Engineer: The target is an alanyl-transfer RNA synthetases family profile domain-containing protein from Bacillales.

Target sequence: MVRKLYLQNPYLKECRATITHIEGNKIYLNQTVFYPEGGGQLGDQGWIEGHEVIDAQKTGGNLFYHTNFPIIKVGSEVVHILKEPVKELHEGMEVKVKINWERRHMLMRMHSAAHLIYYYTFKVFGEMYVKGCHIAEDRARFDFYSPNKRLDREGLDKVEELANLIVKNNISIQNIPLDEEPEAINWICGDMCIPCGGTHVRKTGDIGEISVRRNSRGKSLERIYLKIGEGDVFE

Starting binder: QKEEEEAITIAKKIKEELKEKGLLEKSADDINEFLKEQPNVYEKNAFYDEKGNLRIKILIVVDKDGKKESKFNVFFFLKKQ

Structure prediction before any mutation:
């Protein structure tokens, strides 16, 4: 079972690890700092022994249901996808494993921003079914099923205002696993409690200023995008 | 994937039926008899742990028609209130 170092310390940028399996350009490790794509968040990029890793993905695992917690997949292996197969890498070899930290940190900021926007969108507009969530280093996206209401600019302005107040207040963010399953994690920020196993910043002040825009996808589907920081020009 | 989404749906249905039929307050044997009757469920073990929490392990099989068979372990942890 791979030790997932990002669960306890998402700020750990590198580690040493042993290659447990190689399948073409796919590398498996006994431990890793690479976050595999999940929960809407893109998988990490980086390097194994200096060789480029272009993506990280999950494979295997079991479904886990806990009282009052969403069904999640636990015990997955992490697949590190190299740009190309590397002859110098062998099973049993000890390697240096390093993530692209600038990209990961942007994903952490964006994922935490997404939680604030998620929370306040429901506070302002009421509960909706979330059809999709995508968190990338340059923006995040939510797709909502909202047949009876539009996510109008006035409401989104309020969502932005409330979320950015949390950012200004620089509130601590905690990631607290359930006692019974270490991969079942609650993201906690003030009164907010959101099940999430992704990577996040430690304080809301580390997020930066959040802007949101609407992009209608039809009469029942509402899409919003988020960006962080200057240069957030939406048309 | 589609198979994983189907397994999740089956697991949710089983959980709902356990609740609706009052089985969450019954013996592990009664719960295991219920699980034995569920379609697509193979390998089942329900028991109460030392703290009185209900634990259920089942194997759900999707696409049994011979083309490609997908198997999903599902673990339920139902905390005592």

Analyst: All structures and outcomes here are computed predictions, not binding measurements.

Engineer: What does Phe77→Arg do to the binder?

Analyst: It is predicted to weaken binding greatly. Phe77, on the binder's third strand, lies against target Phe64, His66 and Glu180, while its backbone hydrogen-bonds to target Tyr65 and Thr67. With arginine, no reliable complex emerges. A flexible, charged side chain probably cannot replace the ring, even near a glutamate.

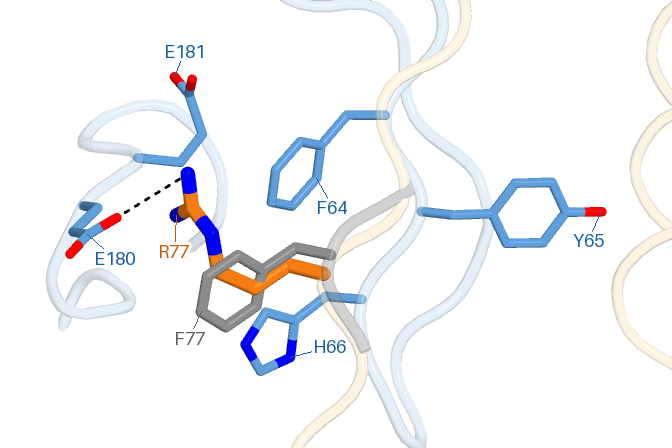
Phe77→Arg, with the old side chain gray, the new one orange, and target residues including Phe64, His66 and Glu180 blue. Each close-up shows one of several predicted models, with close polar atoms joined by dashes; the text goes by what most predictions agree on, which may be fewer bonds.

Engineer: What about Glu4→Asp + Phe72→Leu?

Analyst: Predicted binding is weaker. Position 4, in the binder's first helix, keeps its salt bridge to target Lys73, and position 72, on the third strand, still meets target Leu63. However, binder Ile8 loses target Ile71. The smaller side chains may fit less snugly, but their effects cannot be separated.

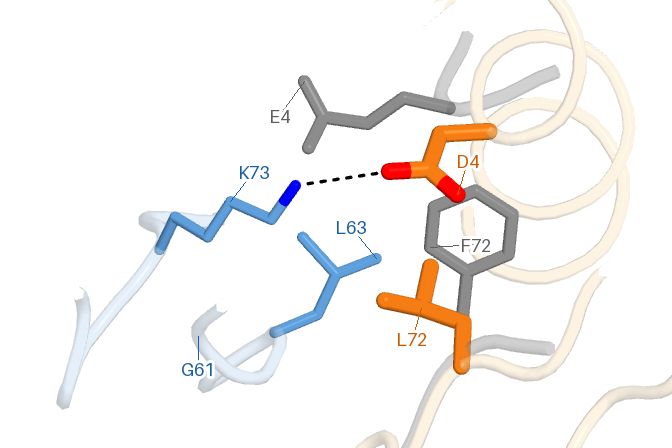
Glu4→Asp + Phe72→Leu beside target Gly61, Leu63 and Lys73.

Engineer: And Ala7→Val + Leu78→Tyr?

Analyst: The pair ranks better and becomes the parent sequence, on which further changes are made. In the helix, Ala7 only grazes target Leu63, whereas the larger valine rests against it. On the strand, Tyr78 meets target Tyr65, as leucine did. Added hydrophobic or aromatic contact may be responsible, although binder Ile8 loses target Ile71.

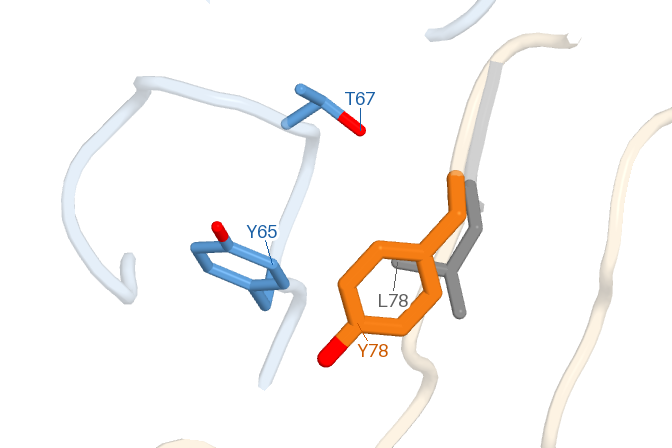
Leu78→Tyr beside target Tyr65 and Thr67.

Engineer: How does Lys44→Pro fare, in a binder loop?

Analyst: Predicted binding is improved, and Pro44 joins the parent sequence. Neither residue makes lasting contact with the target, so contacts do not explain the gain. Proline restricts the backbone and might steady the loop.

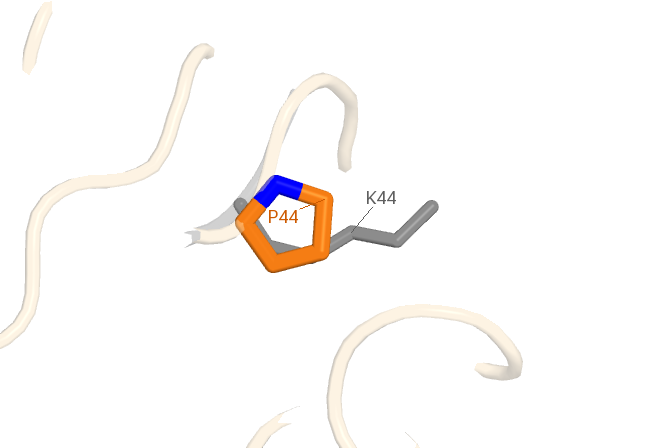
Lys44→Pro, with no target residue near enough to draw.

Engineer: What happens with the reversal Tyr78→Leu?

Analyst: Predicted binding is much weaker. Tyrosine lies against target Tyr65, but leucine now only brushes target Thr67. The binder's helix contacts shift too: Ile8 and Lys12 gain target Ile71, while Ile8 leaves target Leu63 and Glu4 loses its packing against target Lys73. This single change shows that Tyr78 matters in this parent sequence, plausibly through contact between aromatic rings.

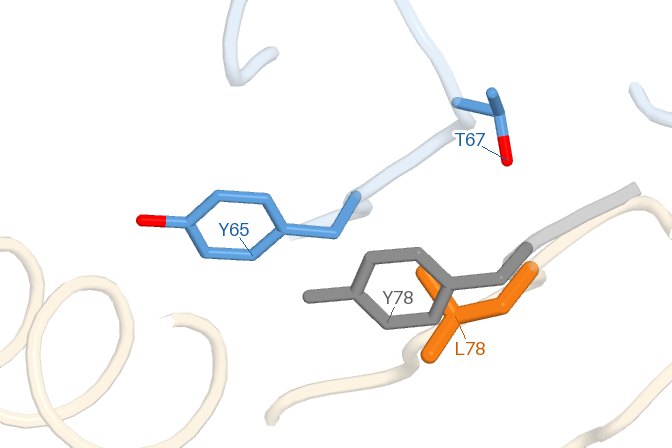
Tyr78→Leu near target Tyr65 and Thr67.

Engineer: What about Ala11→Lys, in the first helix?

Analyst: It ranks far worse. Alanine lightly touches target Ile71, and the lysine variant cannot be placed with confidence. A long, charged side chain probably fits poorly beside that hydrophobic residue.

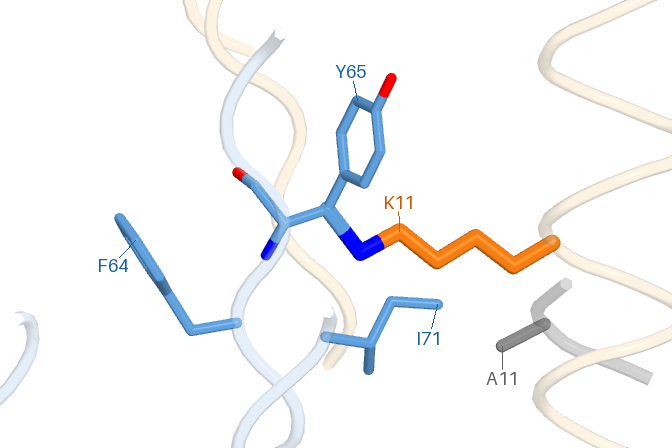
Ala11→Lys with target Phe64, Tyr65 and Ile71.

Engineer: And Lys12→Asp + Asn73→Tyr?

Analyst: Predicted binding is sharply reduced. Binder Lys12 skims target Ile71, while binder Asn73 hydrogen-bonds to target Asn62 and pairs its backbone with target Leu63. The variant has no dependable docking position. Aspartate could destabilize the helix, or tyrosine could spoil a compact polar contact on the strand; the trial does not distinguish them.

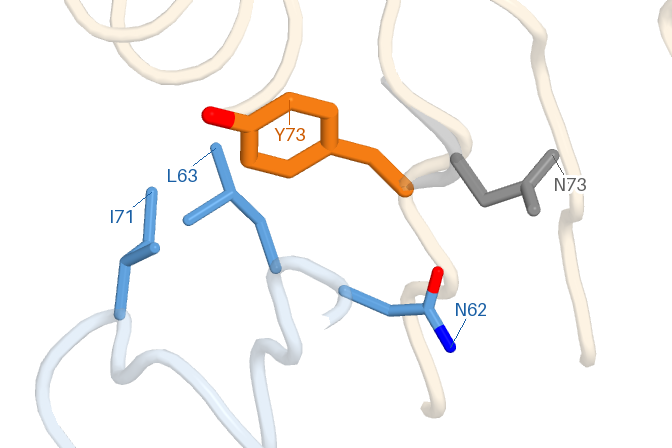
Asn73→Tyr, with the variant laid onto the parent sequence's pose, near target Asn62, Leu63 and Ile71.

Engineer: What does Ile8→Asn do?

Analyst: It is predicted to weaken binding substantially. Ile8 reaches from the helix to target Leu63, and with asparagine the binding arrangement becomes uncertain. A polar amide is likely a poor partner for that leucine.

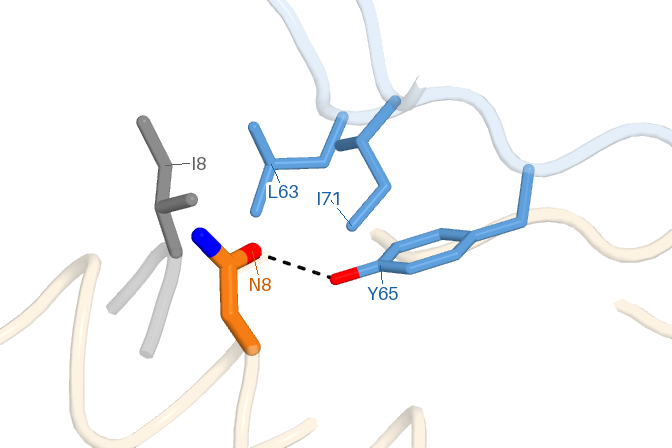
Ile8→Asn beside target Leu63, Tyr65 and Ile71.

Engineer: Further along the helix, how about Lys15→Leu?

Analyst: That ranks far worse. Both residues contact target Tyr65, but elsewhere binder Lys79 loses its salt bridge to target Glu180. That loss may contribute; the contact at position 15 itself does not explain the drop.

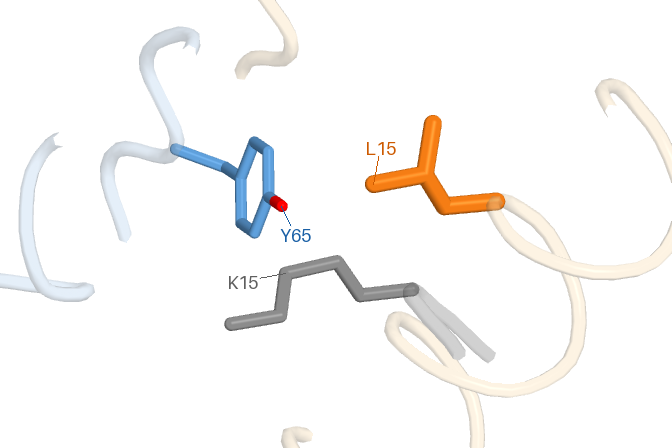
Lys15→Leu next to target Tyr65.

Engineer: And Ile8→Thr?

Analyst: Predicted binding is much weaker. Isoleucine's contact with target Leu63 gives way to an unreliable complex. Threonine keeps the branch near the backbone but is smaller and more polar. Together with the asparagine result, this suggests that position 8 needs hydrophobic bulk.

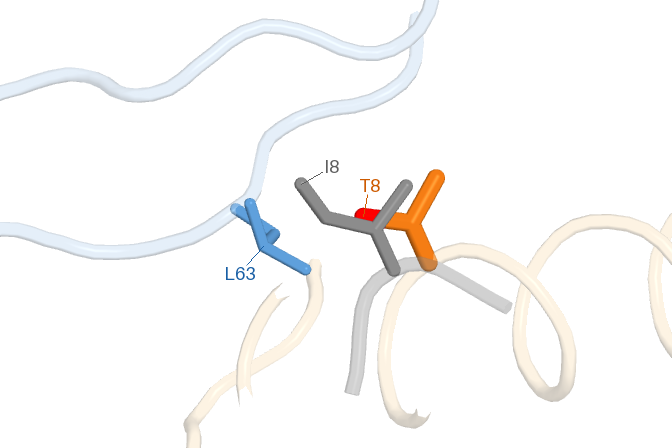
Ile8→Thr next to target Leu63.

Engineer: How does Phe77→Val compare with the parent sequence?

Analyst: It ranks far worse. Valine keeps the backbone hydrogen bonds and still touches target Phe64, His66 and Glu180. Elsewhere, binder Lys12 gains target Ile71, and binder Glu4 stops packing against target Lys73. Touching the same neighbours seems insufficient: valine probably covers less of this surface than a broad ring does.

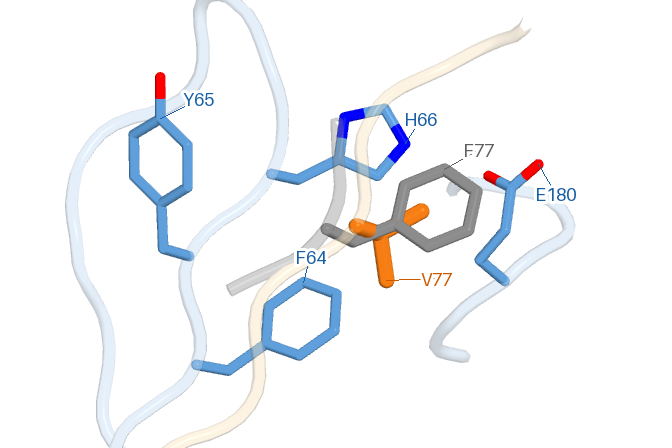
Phe77→Val among target Phe64, Tyr65, His66 and Glu180.

Engineer: What does Phe77→Arg do now that Val7, Pro44 and Tyr78 are present?

Analyst: Predicted binding is again greatly reduced. Phenylalanine sits against target Phe64, His66 and Glu180, while arginine leaves the binder without a credible placement. The gains elsewhere apparently cannot make up for losing the ring.

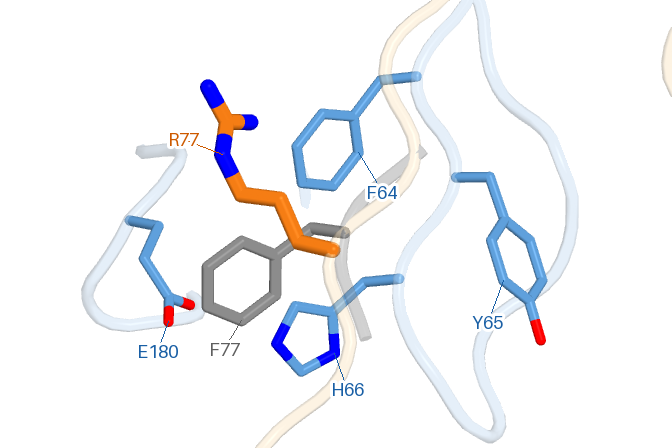
Phe77→Arg among target Phe64, Tyr65, His66 and Glu180.

Engineer: And Lys79→Glu, in the loop after that strand?

Analyst: Predicted binding is weaker. Lysine forms a salt bridge with target Glu180 and a backbone hydrogen bond to target Thr67. Glutamate loses both and leans on target His66 instead. Repulsion from Glu180 is a plausible cause.

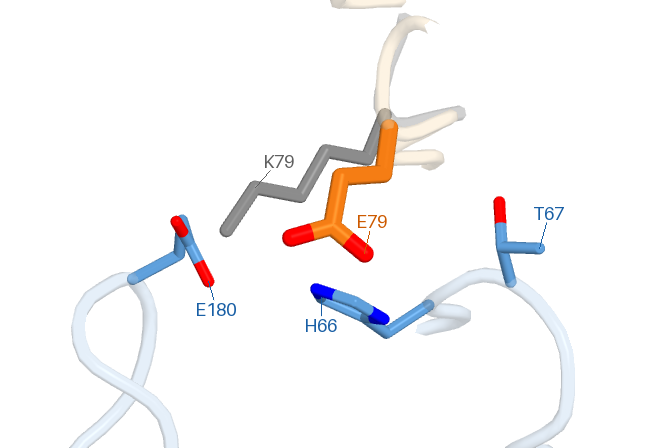
Lys79→Glu near target His66, Thr67 and Glu180.

Engineer: What about Phe75→Val + Phe76→Trp?

Analyst: The pair ranks far worse. In the middle of the binder strand, Phe75 touches target Asn62 and pairs its backbone with target Leu63 and Tyr65, while Phe76 rests on that same tyrosine. The variant yields no trustworthy complex. Valine may leave a gap or tryptophan may crowd its neighbours, but neither is tested alone.

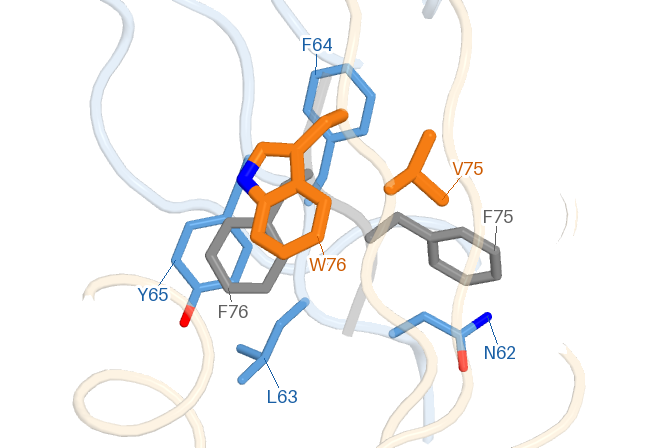
Phe75→Val + Phe76→Trp along target Asn62, Leu63, Phe64 and Tyr65.

Engineer: How does Lys15→Ile fare?

Analyst: It is predicted to strengthen binding and enters the parent sequence. Lysine contacts target Tyr65, whereas isoleucine reaches both Tyr65 and Ile71, although binder Lys79 loses its backbone hydrogen bond to target Thr67. Since leucine ranks far worse here, hydrophobicity alone is not the explanation. Isoleucine's shape probably fits these two neighbours better.

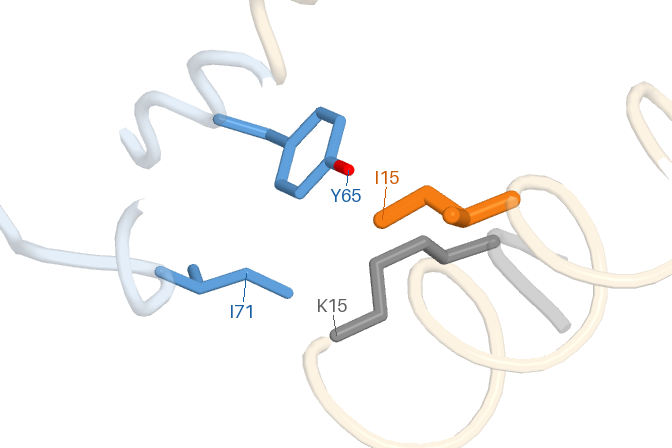
Lys15→Ile beside target Tyr65 and Ile71.

Engineer: And Val7→Phe + Asn73→Gln?

Analyst: Predicted binding is far weaker. Binder Val7 meets target Leu63, and binder Asn73 hydrogen-bonds to target Asn62. With both enlarged, the binder's position is uncertain. The ring might crowd the helix contact, or the longer amide might misalign the hydrogen bond; either or both could be responsible.

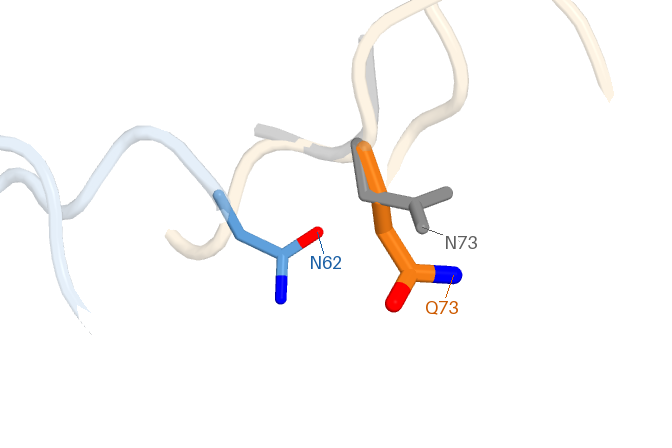
Asn73→Gln next to target Asn62.

Engineer: What does Phe76→Gln do?

Analyst: It ranks far worse. Phe76 lies against target Tyr65, and glutamine gives no convincing bound arrangement. This strand position probably depends on an aromatic or hydrophobic surface that an amide cannot supply.

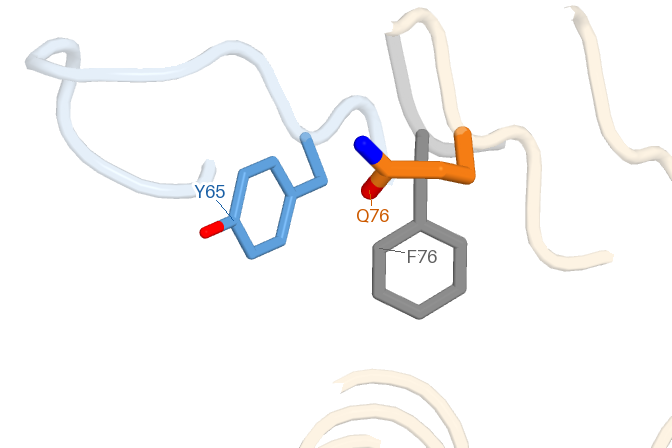
Phe76→Gln next to target Tyr65.

Engineer: What about Ala11→Lys + Ile15→Glu?

Analyst: Predicted binding is greatly reduced. Binder Ala11 grazes target Ile71, and binder Ile15 contacts target Tyr65 and Ile71; the charged pair has no reliable placement. Charges likely suit this patch poorly, but Ala11→Lys already ranks far worse alone, so glutamate's share is unknown.

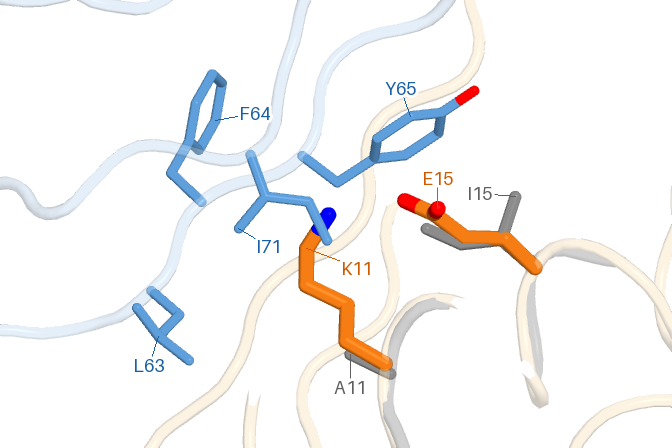
Ala11→Lys + Ile15→Glu, laid onto the parent sequence's pose, near target Leu63, Phe64, Tyr65 and Ile71.

Engineer: Which design ranks best overall?

Analyst: The one carrying Ala7→Val + Lys15→Ile + Lys44→Pro + Leu78→Tyr. It ranks far better than the start, and its interface is predicted with confidence.

Final binder: QKEEEEVITIAKKIIEELKEKGLLEKSADDINEFLKEQPNVYEPNAFYDEKGNLRIKILIVVDKDGKKESKFNVFFFYKKQ

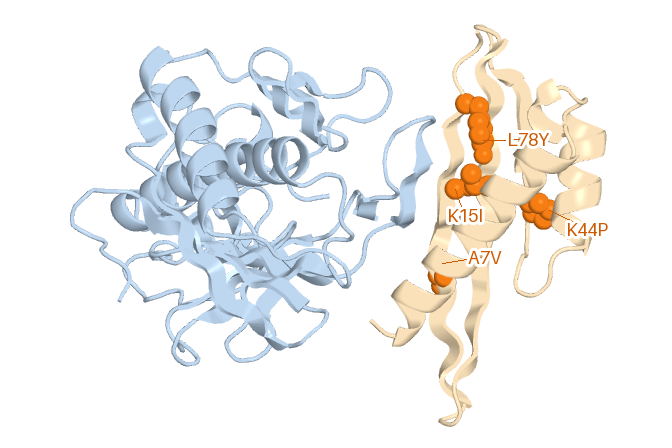
The final complex, with the target pale blue, the binder pale orange, and side chains that differ from the start as orange spheres.

Engineer: So what does this target want from a binder?

Analyst: The predictions favor a binder strand whose residues 73, 75 and 77 pair with the backbone of target Leu63, Tyr65 and Thr67. They favor aromatic side chains along it: Phe77 against target Phe64 and His66, and Phe76 and Tyr78 against target Tyr65. Binder Asn73 and Phe75 meet target Asn62 and seem worth keeping, though each is changed only as part of a pair.

On the helix, they favor well-fitted hydrophobic residues: Val7 and Ile8 against target Leu63, and Ile15 against target Tyr65 and Ile71, with a small Ala11 between them. Val7's own contribution is not isolated. At the edges, binder Glu4 and Lys79 complement the charges of target Lys73 and Glu180, and Pro44 is favored away from the interface.

The predictions argue against polar residues at binder positions 8 and 76, lysine at 11, valine or arginine at 77, and a negative charge at 79. They also disfavor leucine at 15 and 78, where the shape of the side chain appears to matter beyond its hydrophobicity.